# Nanobody mutations against a Novosphingobium monooxygenase

A tyrosine on one of the target's strands marks this binding site, alongside helical residues and a loop bearing two consecutive prolines. The target is an antibiotic biosynthesis monooxygenase from Novosphingobium, and the binder is a nanobody. All structures and binding outcomes here are computed predictions, not measurements.

Target sequence: MTFAKQYVLTAAEDKVTDLKLALLALAIRVRSIPGASGVEVLQDRDDPANFLFIEHWDSAEAHQSGGKLLGKEAFAPIMGAIGAPPKAYSLDSLMD

Starting nanobody: EVQLVESGGGLVQAGGSLRLSCVASGIDVEIGSMAWYRQPPGNERDWVATIFRKWIEYADSVKGRFTVSRDNAKNTLYLQMNSLEPEDTATYYCWDNFLDIWGQGTLVTVSS

Predicted starting complex, target first:
Amino acid sequence: MTFAKQYVLTAAEDKVTDLKLALLALAIRVRSIPGASGVEVLQDRDDPANFLFIEHWDSAEAHQSGGKLLGKEAFAPIMGAIGAPPKAYSLDSLMD
Amino acid sequence: EVQLVESGGGLVQAGGSLRLSCVASGIDVEIGSMAWYRQPPGNERDWVATIFRKWIEYADSVKGRFTVSRDNAKNTLYLQMNSLEPEDTATYYCWDNFLDIWGQGTLVTVSS
């Protein structure tokens, strides 16, 4: 079974566009990591400050190894644009 | 490579104090969403505290006894533990929420 990592992120006031752009840039970086099989970036239609960032990985081990390759360039823009701690979920993909 | 390294664990008498350190490399603790967890012997990891900017939250079991802080110049997260009890005995871990990266842990033993 493949592994998914979901983040729920809430943009800080006046940072919706910043967070959106940061997440899209992160998605490009994640898709280039060995063992990453997909990324989804979703924005809540009823609350535009609210985003889901969903990573699909070949395994939990691939995700853990891949996370260590991300640096300040990927991390800082997202952390600078959110207004609350990210909420993370480690998931099994049931429809693979 | 991103790394988190905990230190400051040891043996302490009940009622005593310890300060744990978590030195980060490859990320900035100033802007990070980070936490302390602990794993008592033979048990699962339990959440202890979270820090994100000015937001600090504590588990009920440690509230009033433990304090999280950081030194941005040293890129270090701290856990000040006061009024320690034998049930605080655990391996303590530093964690970055967004990257899901853990340190290797530091053992705290509280004797009665």

Numbering runs sequentially along each chain, without an antibody scheme. Mutations are always in the nanobody, and each mutant is built from and compared with the current lead, initially the starting design.

## Phe52Lys and Leu99His

The modelled interface deteriorates with this pair, and the mutant finds no reliable pose. In the lead, CDR2's Phe52 rests on target Ile82, Ala84 and Pro85, and CDR3's Leu99 on target Leu70 and Phe75. Polar replacements probably suit these greasy surfaces poorly.

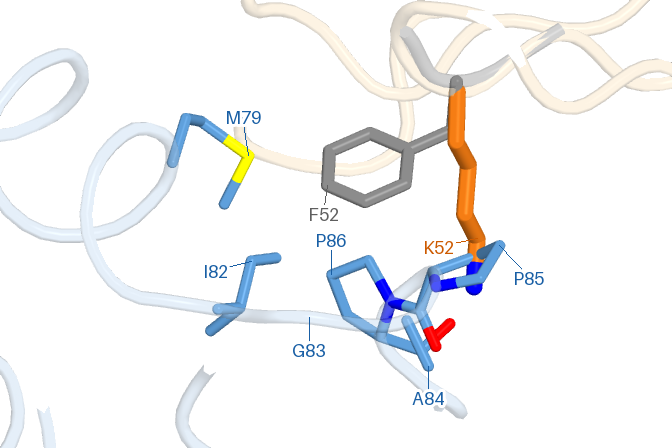
Phe52Lys overlaid on the earlier pose near target Ile82 and Pro85, with the old side chain gray, the new orange and target residues blue. Only one of the repeated predictions is pictured each time, with dashes for its possible hydrogen bonds; only those that persist from model to model count as bonds in the text.

## Asp28Met

This CDR1 mutation is expected to hurt. Asp28 forms a salt bridge with target Lys72, which neutral methionine cannot do. The placement becomes uncertain, perhaps because methionine offers too little in exchange.

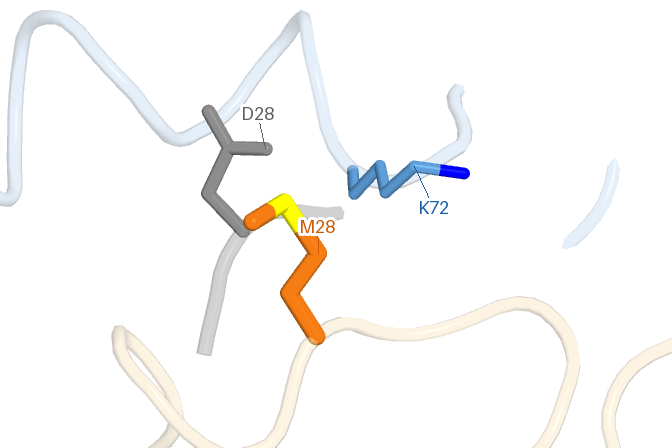
Asp28Met beside target Lys72.

## Asn97Tyr

Tyrosine here is inferior by the score. Asn97, in CDR3, hydrogen-bonds to the backbone of target Pro86. A bulky ring may not fit there, though no dependable pose emerges to check this.

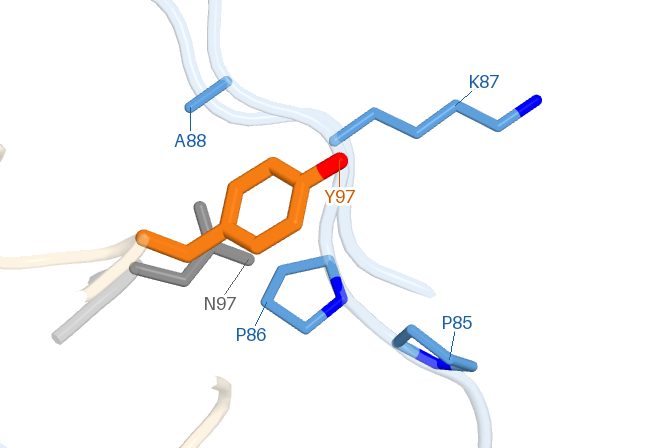
Asn97Tyr near target Pro86 and Ala88.

## Phe52Ile, Phe98Leu and Ile101Pro

Together these weaken the modelled interaction and leave the docking unresolved. Two rings disappear, including CDR3's Phe98, which nestles among target Tyr7, Leu9, Leu26, Phe75, Ile78, Met79 and Pro86. Proline also constrains CDR3 where Ile101 meets target Lys68. Any of the three could be responsible.

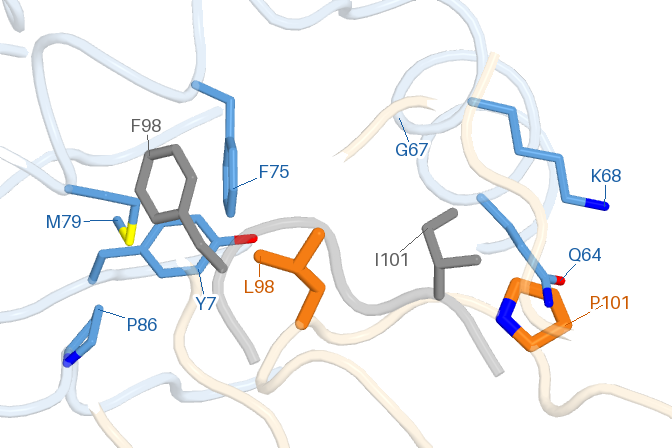
Phe98Leu and Ile101Pro near target Tyr7, Lys68 and Phe75.

## Phe98Thr

On its own, Phe98Thr is expected to reduce affinity, and no convincing complex forms. Small, polar threonine presumably cannot fill the hydrophobic hollow that the ring occupies.

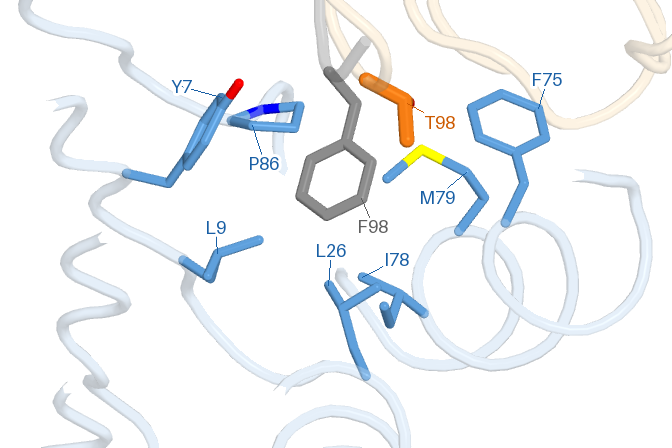
Phe98Thr among target Tyr7, Phe75 and Met79.

## Phe52Leu, Asp96Glu and Ile101Leu

These conservative swaps make the modelled interface deteriorate. They alter the nanobody's contacts with the target's proline loop, Phe75 and Lys68, respectively. With no settled pose, their effects cannot be separated.

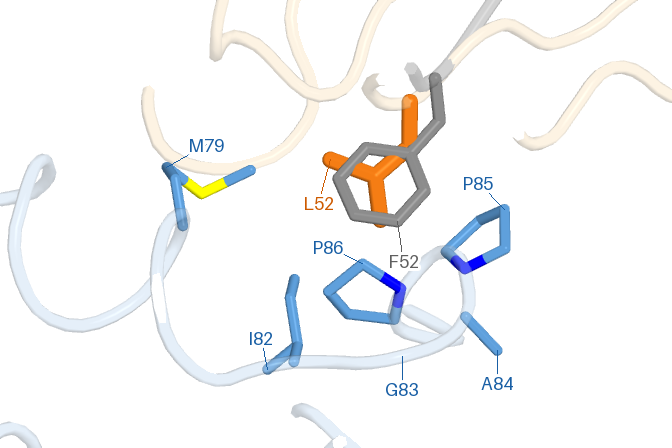
Phe52Leu facing target Ile82, Ala84 and Pro85.

## Asp28Trp

The modelled interaction gets stronger, and this mutant becomes the current lead. Trp28 gives up the salt bridge and lies against target Gly71 and Lys72. The pose shifts: nanobody Glu30 now pairs with Lys72, Asp100 makes a backbone hydrogen bond to target Gln64, and Ile101 leans on the same glutamine. A broad ring plausibly covers glycine and the lysine's carbon chain better than methionine can.

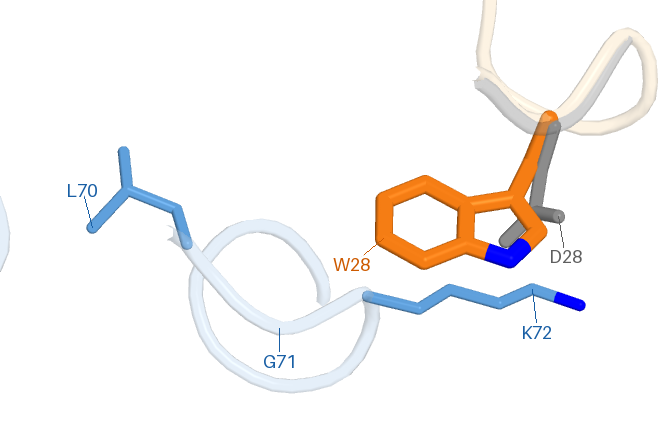
Asp28Trp beside target Gly71 and Lys72.

## Phe52Leu

Tested alone, Phe52Leu is far inferior by the score and has no reliable placement. In the shifted lead, Phe52 spans target Met79, Ile82, Pro85 and Pro86. Leucine is also hydrophobic, so the ring's size and flatness probably matter.

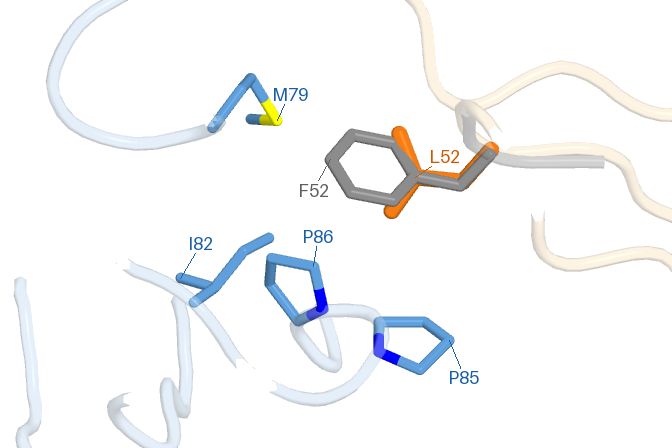
Phe52Leu near target Met79, Ile82, Pro85 and Pro86.

## Trp28Asp, Ser33Arg and Leu99Gly

Predicted affinity is essentially unchanged, so the lead stays. Asp28 regains its salt bridge to target Lys72 but leaves Gly71. In CDR1, where Ser33 makes no lasting contact, arginine reaches the target's Pro86 backbone and Lys87. Nanobody Asn97 picks up target Ala88, while positions 99 and 100 lose their backbone bonds to target Gln64. Gains and losses may cancel.

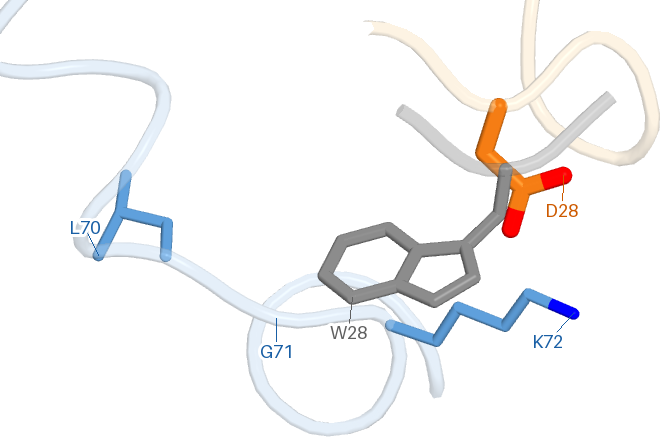
Trp28Asp beside target Gly71 and Lys72.

## Asn97Val and Phe98Ile

This pair is expected to hurt, and its pose is uncertain. The lead's Asn97 and Phe98 make backbone hydrogen bonds to target Lys5 and Tyr7. Two β-branched side chains might disturb that arrangement, and the ring against Tyr7 is gone too.

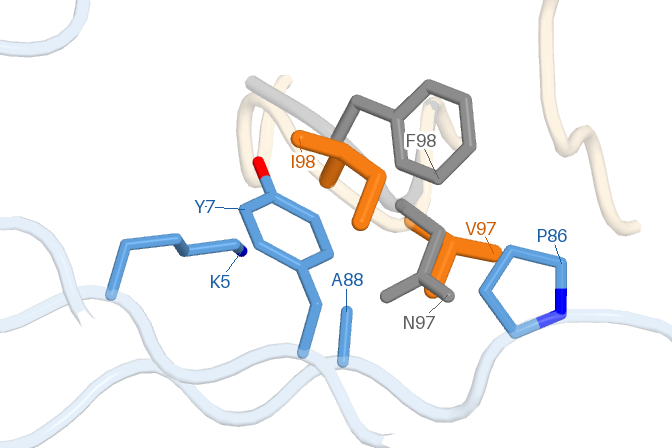
Asn97Val and Phe98Ile near target Lys5, Tyr7 and Pro86.

## Phe52Leu and Arg53Trp

The modelled interface deteriorates sharply, with no credible docking. Arg53, in CDR2, hydrogen-bonds to the backbone of target Met79. Since Phe52Leu alone is already very costly, this says little about tryptophan.

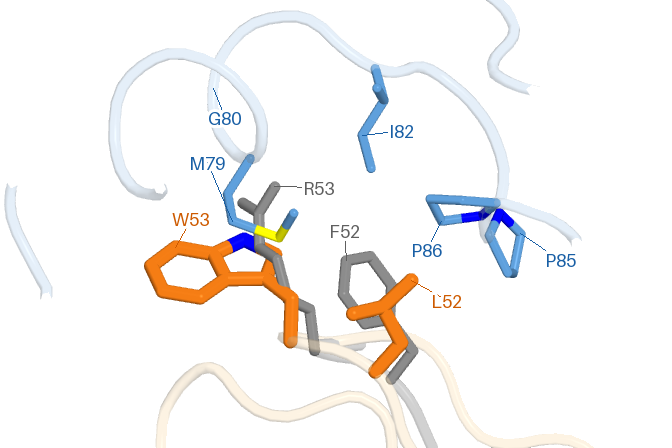
Phe52Leu and Arg53Trp around target Met79 and Ile82.

## Arg53Leu and Trp55Gln

A large drop in affinity is predicted, and the pose is again unresolved. Leucine's side chain cannot donate a hydrogen bond to target Met79, and glutamine lacks the flat face that CDR2's Trp55 lays over target Gly83, Ala84 and Pro85. Either loss could matter.

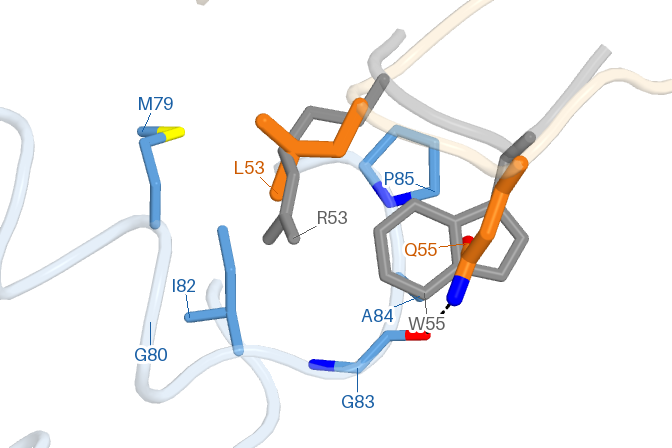
Arg53Leu and Trp55Gln along target Met79, Gly83 and Pro85.

## Glu30Asp and Ser33His

These CDR1 mutations are expected to enhance affinity, and both are carried forward. Asp30 keeps the salt bridge to target Lys72 with a shorter side chain. His33, unlike serine, sits against target Pro86 and hydrogen-bonds to its backbone. That added contact is a plausible cause, though neither mutation is tested alone.

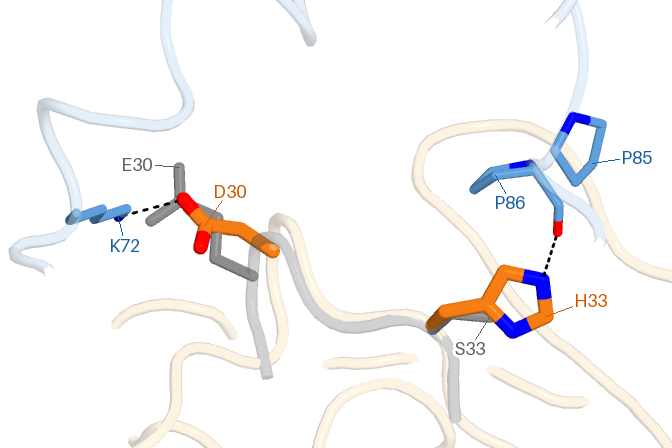
Glu30Asp and Ser33His near target Lys72 and Pro86.

## Arg53Lys, Asn97Gln and Phe98Tyr

The modelled interface improves, making this triple mutant the current lead. Lys53 preserves arginine's contacts with target Met79. The longer Gln97 retains the backbone bond to target Lys5, adds a hydrogen bond to Tyr7 and touches Ala88.

Tyr98 stays on target Tyr7 and trades Pro86 for Glu55, Leu70 and Phe75, hydrogen-bonding to Glu55 and, through the backbone, to His63. Its hydroxyl likely suits the carboxylate, but the credit cannot be divided. Nanobody Leu99 also gains target Lys68, while His33 loses its hydrogen bond.

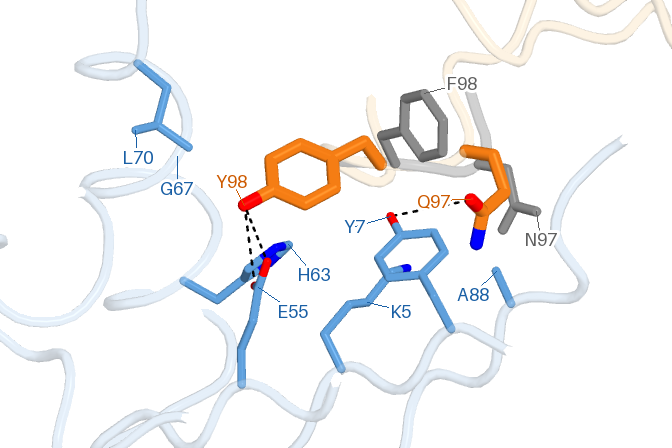
Asn97Gln and Phe98Tyr among target Lys5, Tyr7, Glu55 and His63.

## Ile31Val and Trp55Phe

With these two, the modelled interaction gets weaker. Val31, in CDR1, still meets target Lys72, Phe75 and Met79, and Phe55 still covers Gly83, Ala84 and Pro85. The contacts do not explain the decline, though smaller side chains may bury less surface.

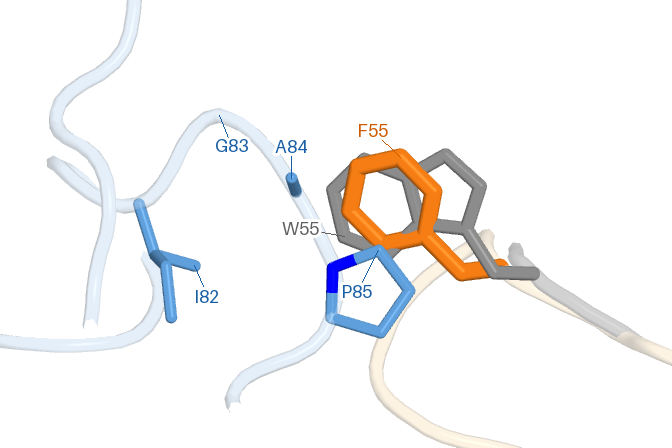
Trp55Phe over target Gly83, Ala84 and Pro85.

## Phe52Tyr and Leu99Tyr

The double mutant is expected to hurt considerably. Tyr52 keeps target Ile82 and both prolines but loses Met79. Tyr99 exchanges packing on target Lys68 for Gln64 and hydrogen-bonds to the Gly67 backbone, while neighboring Tyr98 no longer packs against target Glu55. Extra bulk at either position may unseat the fit.

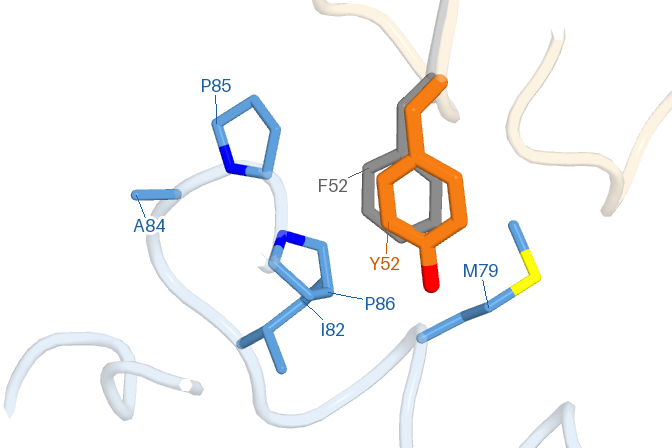
Phe52Tyr near target Met79, Ile82 and Pro85.

## Ile101Ala

This truncation is expected to reduce affinity greatly. Ile101 rests on target Gln64, whereas alanine holds no consistent contact. Nanobody Ile31 also leaves target Phe75, and His33 leaves Pro86, suggesting that isoleucine helps brace the wider interface.

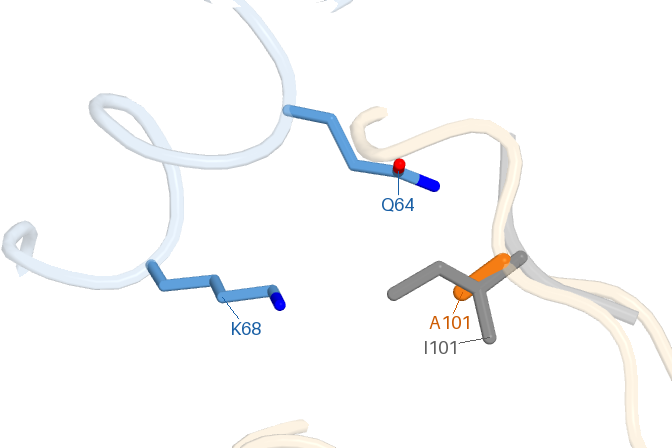
Ile101Ala beside target Gln64 and Lys68.

## Tyr98Leu, Leu99Ile and Asp100Tyr

This CDR3 mutant is much inferior by the score and cannot be placed reliably. Leucine lacks Tyr98's ring and its hydroxyl for target Glu55. The other two mutations alter residues with backbone bonds to target Gln64, so the loss may have several sources.

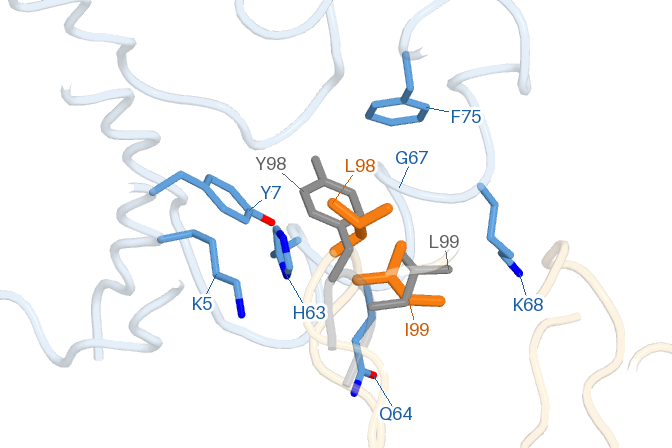
Tyr98Leu and Leu99Ile near target Tyr7, Gln64 and Phe75.

## Leu99Phe

The modelled interface deteriorates. Phe99 keeps target Gly67 but loses Lys68 and the backbone bond to Gln64. Nanobody Asp100 loses its Gln64 bond too, and Tyr98 stops packing on target Glu55 and Leu70, although His33 regains its bond to Pro86. The ring seems to displace CDR3.

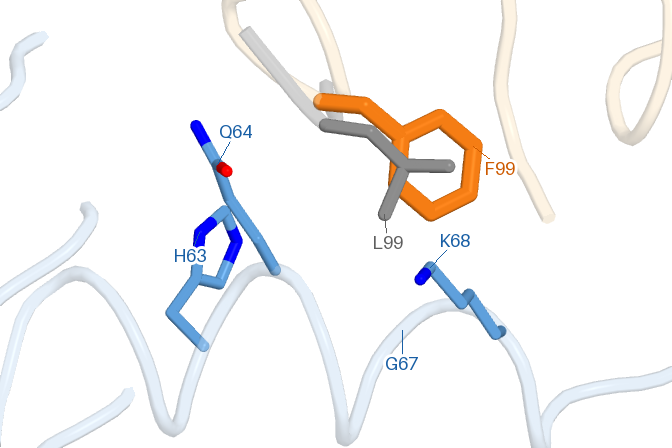
Leu99Phe beside target Gln64, Gly67 and Lys68.

## The final design

The best design overall carries Asp28Trp, Glu30Asp, Ser33His, Arg53Lys, Asn97Gln and Phe98Tyr. It is far superior to the start by the score, and its predicted interface is moderately confident.

Final nanobody: EVQLVESGGGLVQAGGSLRLSCVASGIWVDIGHMAWYRQPPGNERDWVATIFKKWIEYADSVKGRFTVSRDNAKNTLYLQMNSLEPEDTATYYCWDQYLDIWGQGTLVTVSS

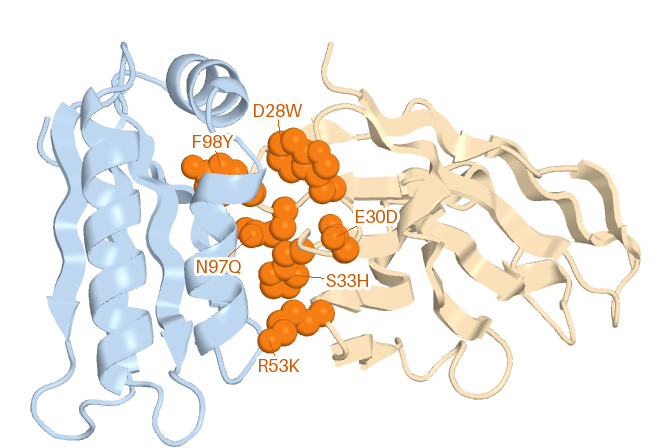
The final complex, with the target pale blue, the nanobody pale orange and side chains that differ from the start as orange spheres.

## What this target wants

The predictions favor broad rings on the target's loops: Trp28 at target Gly71 and Lys72, Phe52 across Met79, Ile82 and the prolines, and Trp55 over Gly83 to Pro85. Around them, the preferred nanobody has an acid at 30 for target Lys72, Ile31 against Phe75, His33 on Pro86 and a long hydrogen-bond donor at 53 for the Met79 backbone.

In CDR3, they favor Gln97 and an aromatic at 98 beside target Tyr7, with tyrosine also reaching Glu55. Leu99 and Asp100 supply backbone bonds to target Gln64, and Ile101 supplies hydrophobic bulk against it. Several of these preferences rest only on combined mutations.

The clearest things to avoid, in the predictions, are losing the ring at 52 or 98, trimming 101 to alanine, methionine at 28, and an aromatic ring at 97 or 99.